User: An arginine on one of my target's helices sits beside a patch of valines and leucines. The target is an Amycolatopsis protein containing a mycothiol-dependent maleylpyruvate isomerase metal-binding domain.

Target sequence: MTPVHGVGFADGTRLLEGSIVYALVVLTDISDADLERSTPCSEWNLRELLWHVNESMADLHEGIVTGGVELFEVVRGATVPAPMRMAEPRGTAQVLASRLLSVVSMRGSSPSVSIGDRPLDGGVAASVGAIEVAAHAWDISHACGHNLDVPKQLARDLLELSHDVIPEPHRSPFFAPPVKVGPSASETDKFVAFLGRMPG

Starting 76-residue minibinder: MATEEEQLKNQARYAKTAELPEEIVKIYDILTEEEKEKLNKAERNIVLAMAAKDDEELDKRIEELKKLIEEIKESK

Computed backbone of the complex, before any changes:
């Protein structure tokens, strides 16, 4: 009996690729008028959320290229590169997403990645990145009122991944408690609700 | 799951588009609101073609964006 415990490295890399493509679609719908909107992330308006996402994508890129990454909450030493710190956060996000997509698409397998001083499989790092990128792309689309769903199969796969990579004892403070959804909830709603977002 | 051949095709698609957003960022400060709208639409067409894996449409939309960028630069 060989139980399947979760995401293999190749699966996490392919899910991250899908999450970035979804994010790119979402980013094309943002205008300058949207930047001051509130978002589902109560501490950030859209401008601030975009800069957070920019930092996350730059950190993922660096971790994938160099083999080292801090877990998302602790990535304070890695920042958007100086030339990319333009006043325009949406354009910066498109540049960073496009660069990350190119690097991720070229990966067949990856060496160990560490979080702090603990080694981590590169597939797990890509898996965590896939969840974060998709979740924040959904936050962006929701803040702008476009409500673009995560593609159905991607949402299903990301939800399955989330159960494997978000351990209950350490869920807080990274994610709010899961939100209940009805039996007819979409795959997107199930995914974002599991991450503590209010679907809608 | 993606075959090796499909993965190489995806790599090629992404490589074609990787530097285009940077070209728009370089001129962002001189764009009118109308020009920003046109460029956003052109970018959307590229991303959608890429997501659909439609290589003929992707090549067409990339060429349209490049032409639009040149027209905007020449108008200034």

Expert: That arginine is the target's R90. All structures and outcomes here come from computation, not measurement. Each variant is compared with the template, the best design so far.

User: In the binder, Y14 hydrogen-bonds to target E17 and lies against L101 and S105, while R44 contacts target T28 and pairs with D29. Does the Y14I/R44H variant hold the target more tightly?

Expert: Seemingly not; its predicted grip loosens greatly. No reliable pose emerges. Both shorter side chains may miss their polar partners.

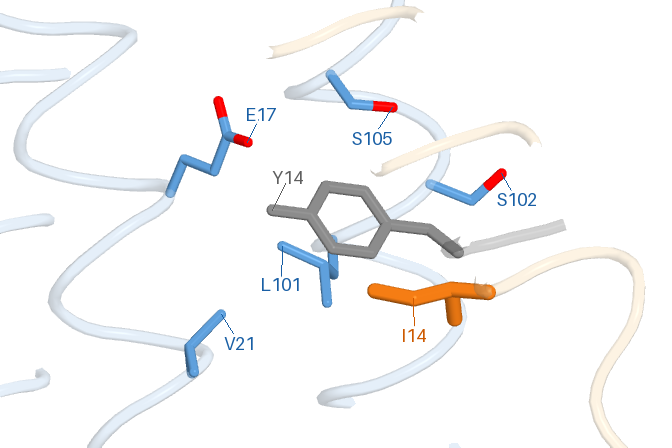
Y14I overlaid on the template's pose near target E17, L101 and S105, with the old side chain gray, the new orange and target residues blue. Only one of the repeated predictions is pictured each time, with dashes for its possible hydrogen bonds; the description keeps to bonds found in a majority of the models.

User: Binder E43 forms a salt bridge with target R90, and binder L48 touches target V25. Does E43Q/L48A enhance affinity?

Expert: No, predicted affinity is diminished. Q43 hydrogen-bonds to target Q94 instead, and A48 makes no lasting contact. Losing the charge pair, the nonpolar packing or both probably costs it.

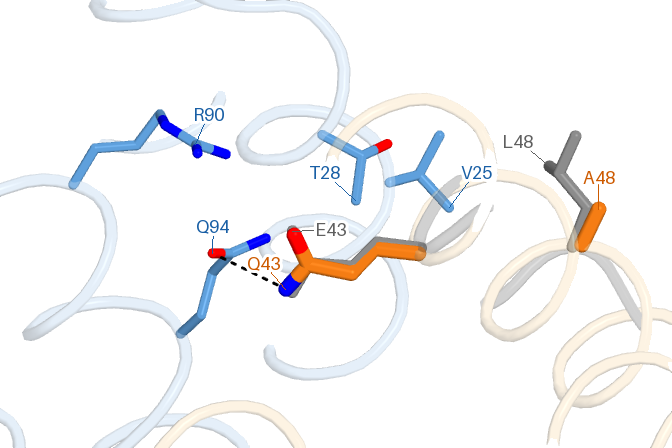
E43Q/L48A beside target V25, T28, R90 and Q94.

User: How does E43L/L48F, at those same contacts, alter recognition of the target?

Expert: Modelled recognition worsens sharply, leaving the binder's placement uncertain. Leucine cannot pair with target R90, and phenylalanine may crowd target V25.

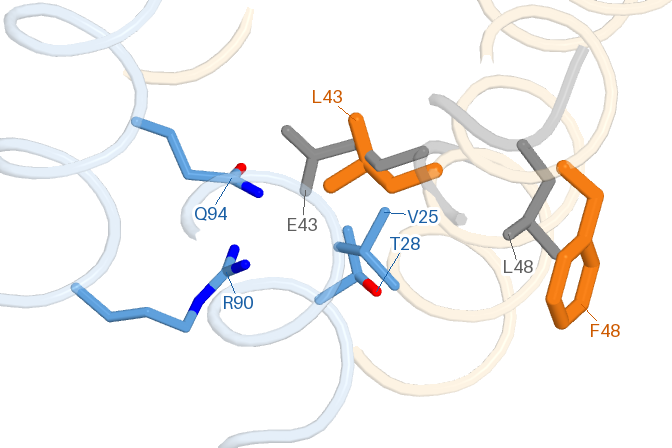
E43L/L48F overlaid on the template's pose near target V25 and R90.

User: Binder Y28 hydrogen-bonds to target D32 and rests on E88; binder R44 pairs with target D29. What is the predicted consequence of Y28H/R44N?

Expert: Decline. It is steep, with no trustworthy pose. The swaps plausibly weaken the links to both target aspartates.

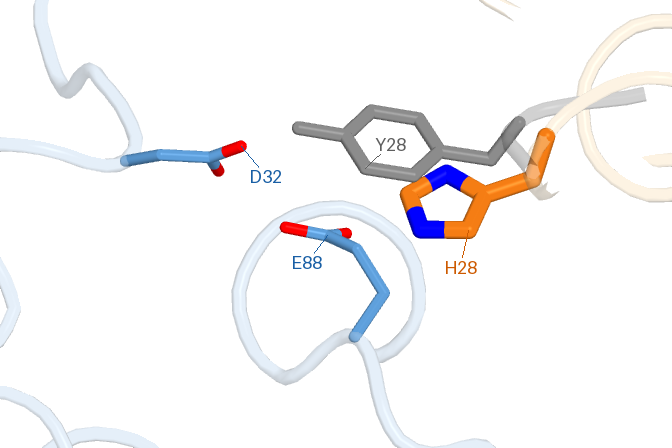
Y28H overlaid on the template's pose near target D32 and E88.

User: Binder Q7 grazes target R14. Binder Q11 lies against target S105 and M106, hydrogen-bonding to the serine's backbone. Is Q7K/Q11H expected to increase affinity?

Expert: Yes, an increase is expected, and both swaps enter the template. H11 keeps that packing and hydrogen-bonds to target S105 and the backbone of S102, while K7 only brushes target S105. A compact polar ring seems to suit these serines, though neither swap is tested alone.

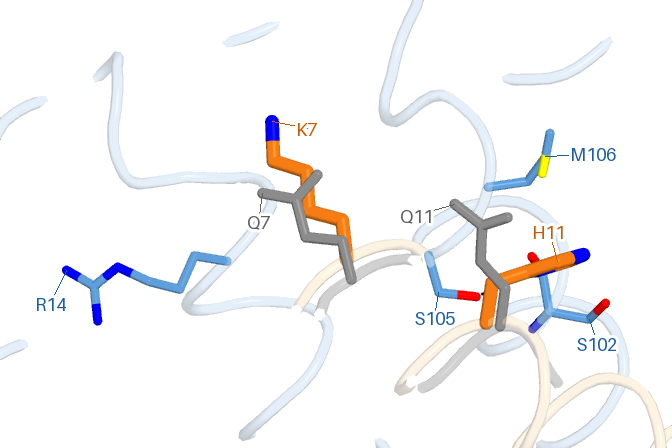
Q7K/Q11H beside target R14, S102, S105 and M106.

User: Binder V25 sits on target G91, and binder E43 pairs with target R90. Does V25T/E43D hold on more tightly?

Expert: Seemingly not; the modelled grip is far looser, with no settled pose. Aspartate keeps the charge but may be too short for R90, and threonine's share is unclear.

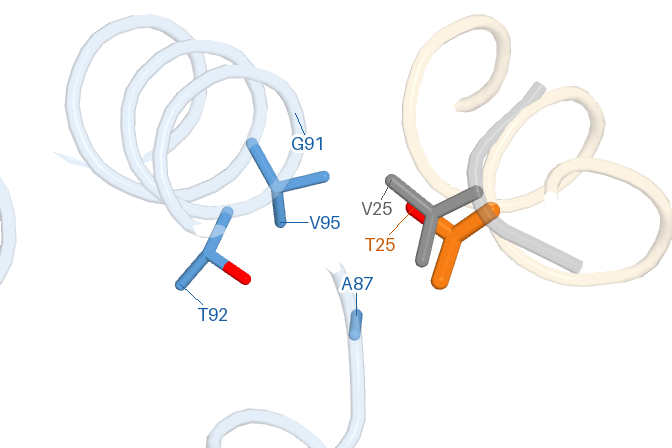
V25T overlaid on the template's pose near target G91 and V95.

User: V25I/V47L changes that valine over target G91 and the one against target L24 and V25. Is affinity enhanced?

Expert: No, computed affinity is greatly diminished. Both new residues keep those partners, and binder E43 gains a hydrogen bond to target Q94. However, binder L48 leaves target V25, and binder M50 leaves target L101. The altered shapes may shift how the second helix sits.

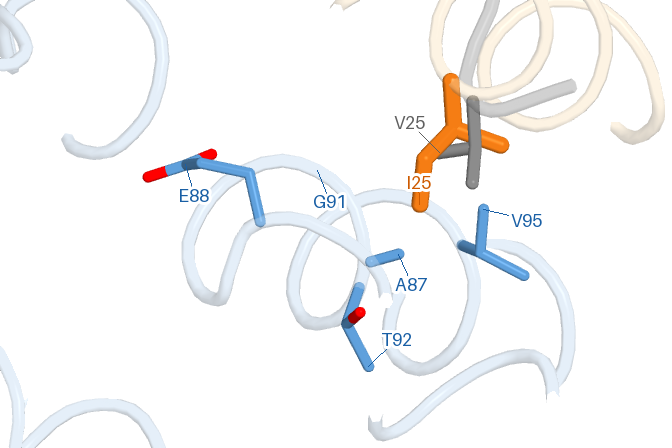
V25I beside target A87, G91 and V95.

User: Y28N/V47D replaces the tyrosine on target D32 and E88, and the valine on target L24 and V25. How does recognition change?

Expert: Predicted recognition worsens severely. The binder adopts a different pose, where N28 has no stable partner and D47 meets target H61, R99 and V103. Burying a charge on the original nonpolar patch is probably unfavorable.

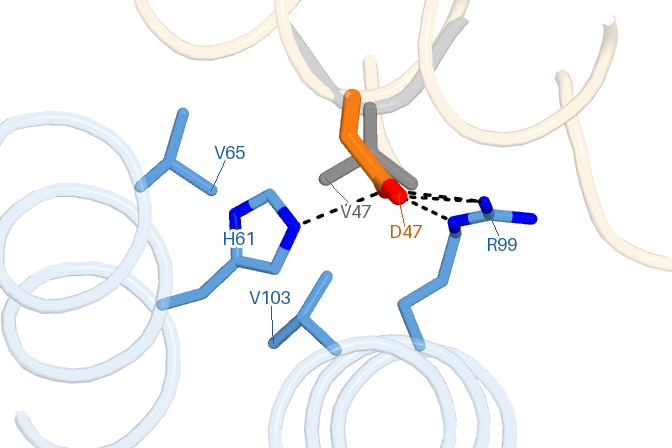
V47D near target H61, R99 and V103, with the old binder overlaid on the new pose.

User: In this template, binder Y14 rests on target L101 and S105, and binder E43 pairs with target R90. What verdict describes the prediction for Y14W/E43L?

Expert: Decline. The drop is large, and no convincing complex forms. Tryptophan may be too bulky, but leucine also removes the salt bridge, so the causes are entangled.

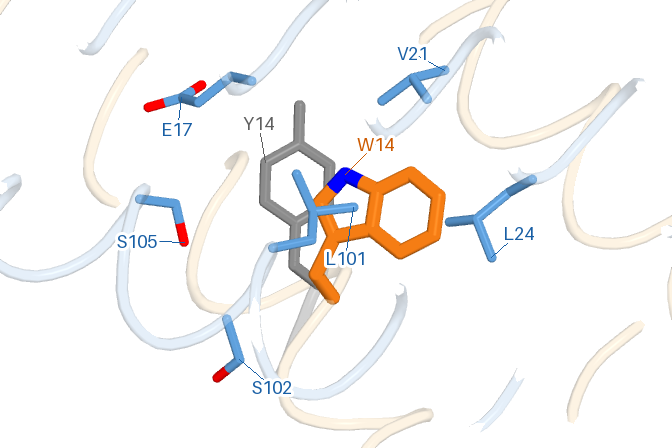
Y14W overlaid on the template's pose near target V21, L101 and S105.

User: Y14R/R44D changes that same tyrosine and the arginine that bonds to target V25, T28 and D29. Is higher affinity expected?

Expert: No; a large decrease is expected, without a dependable pose. D44 probably repels target D29, while R14 would bring a charge beside the target's nonpolar L101.

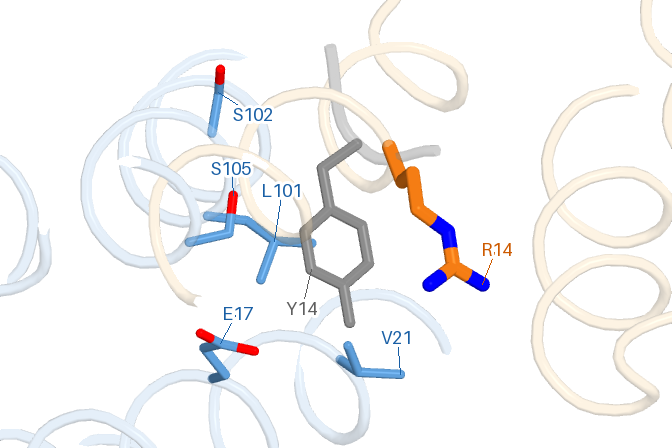
Y14R overlaid on the template's pose near target E17, L101 and S105.

User: Binder N40 hydrogen-bonds to target R90, and binder A51 just reaches target V21. Does N40S/A51R tighten the hold?

Expert: Seemingly not; the predicted hold slackens greatly, and the pose is unresolved. Serine may fall short of R90, and a long, charged arginine may fit poorly beside V21.

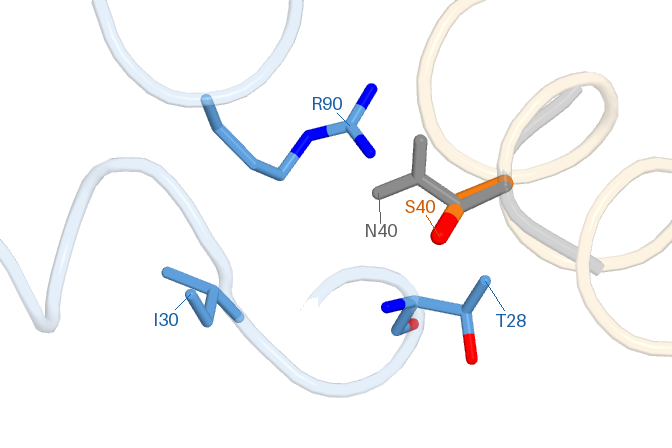
N40S overlaid on the template's pose near target T28, I30 and R90.

User: Binder E19 skims target R99, and binder V47 lies against target L24 and V25. Does E19D/V47F show enhanced affinity?

Expert: Yes, predicted affinity is enhanced, and this becomes the template. F47 covers target L24, V25 and T28, while D19 has no persistent contact. Binder E43 adds a hydrogen bond to target Q94 and binder M50 meets target V21, though binder R44 loses its backbone bond to target V25. The broad ring probably fills this largely nonpolar patch better, but E19D could contribute.

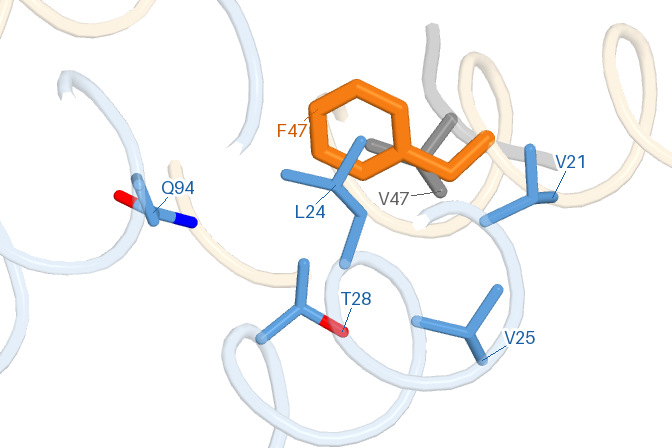
V47F beside target V21, L24, V25 and T28.

User: Binder N10 grazes target E17, and binder Y14 now touches target E17, V21, L101 and S105. How does N10D/Y14L alter recognition?

Expert: Modelled recognition worsens greatly, with no clear placement. Aspartate may repel E17, and leucine probably cannot span the surface that tyrosine covers.

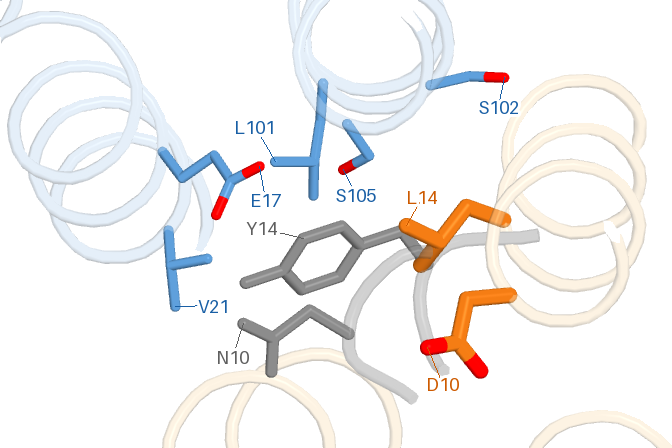
N10D/Y14L overlaid on the template's pose near target E17, V21 and L101.

User: Binder P21 rests on target Q94 and V95, and binder V25 on target G91. What is the predicted consequence of P21M/V25S?

Expert: None. It fares about the same, so the template stays. M21 keeps proline's partners, while S25 only brushes target V95. Binder L8 gains target M106, binder H11 shifts from target S105 toward S102, and binder Y14 trades target V21 for S102. These gains and losses may cancel.

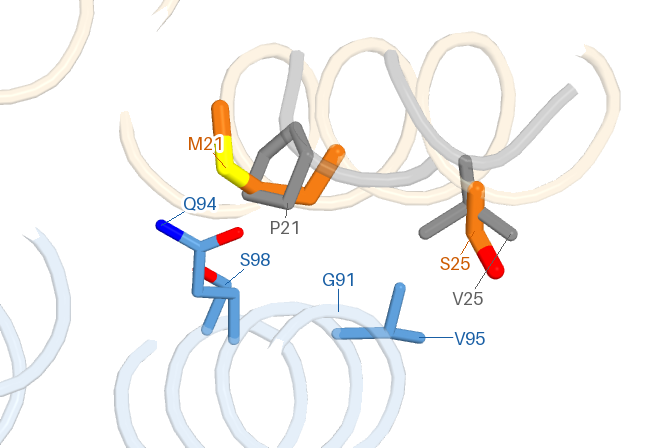
P21M/V25S beside target G91, Q94, V95 and S98.

User: Y14R/F47L replaces the tyrosine on target E17, V21, L101 and S105, and the phenylalanine on target L24, V25 and T28. Is an affinity increase expected?

Expert: No; a large decrease is expected, and no credible pose appears. Removing both rings probably strips away much of the nonpolar packing.

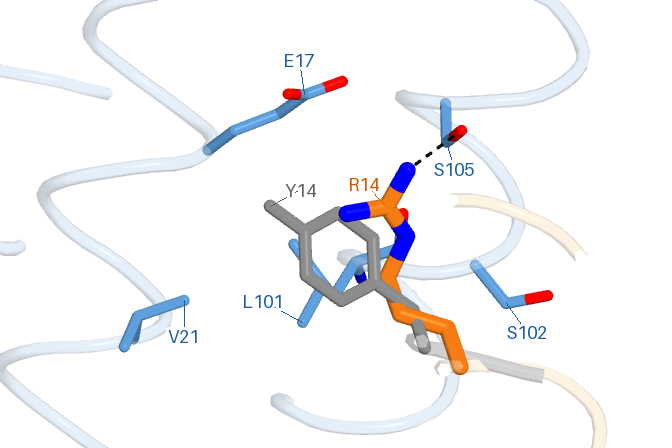
Y14R beside target E17, V21, L101 and S105.

User: Which design is best overall?

Expert: The one carrying Q7K/Q11H/E19D/V47F. It is predicted to bind far better than the start, with a confidently modelled interface.

Its sequence: MATEEEKLKNHARYAKTADLPEEIVKIYDILTEEEKEKLNKAERNIFLAMAAKDDEELDKRIEELKKLIEEIKESK

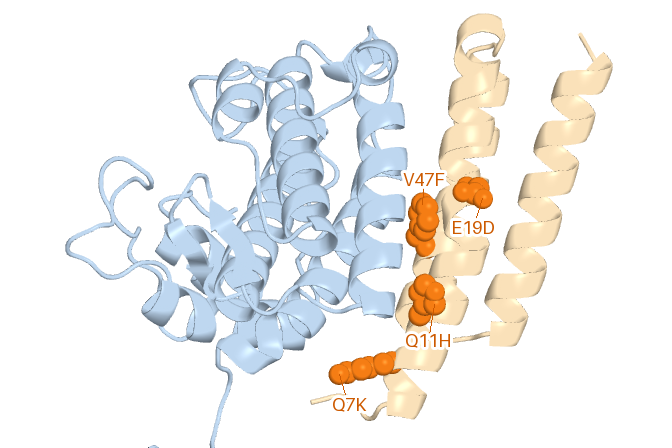
The final complex, target pale blue and binder pale orange, with Q7K/Q11H/E19D/V47F as orange spheres.

User: What does this target want from a binder?

Expert: The predictions favor two aromatic rings on its nonpolar face: binder Y14 against target V21 and L101, and binder F47 against target L24, V25 and T28, supported by the binder's L48 and M50. They also favor histidine at binder position 11, beside target S102 and S105.

Around these, they favor matched polar partners: binder E43 and N40 for target R90, binder R44 for target D29, and binder Y28 for target D32. Binder positions 21 and 25 tolerate methionine and serine together, although other variants altering 25 fare much worse.

They disfavor variants that replace binder Y14, shorten or neutralize E43 or R44, or put leucine or aspartate at 47. Because every swap comes paired with another, each single-position preference remains an inference.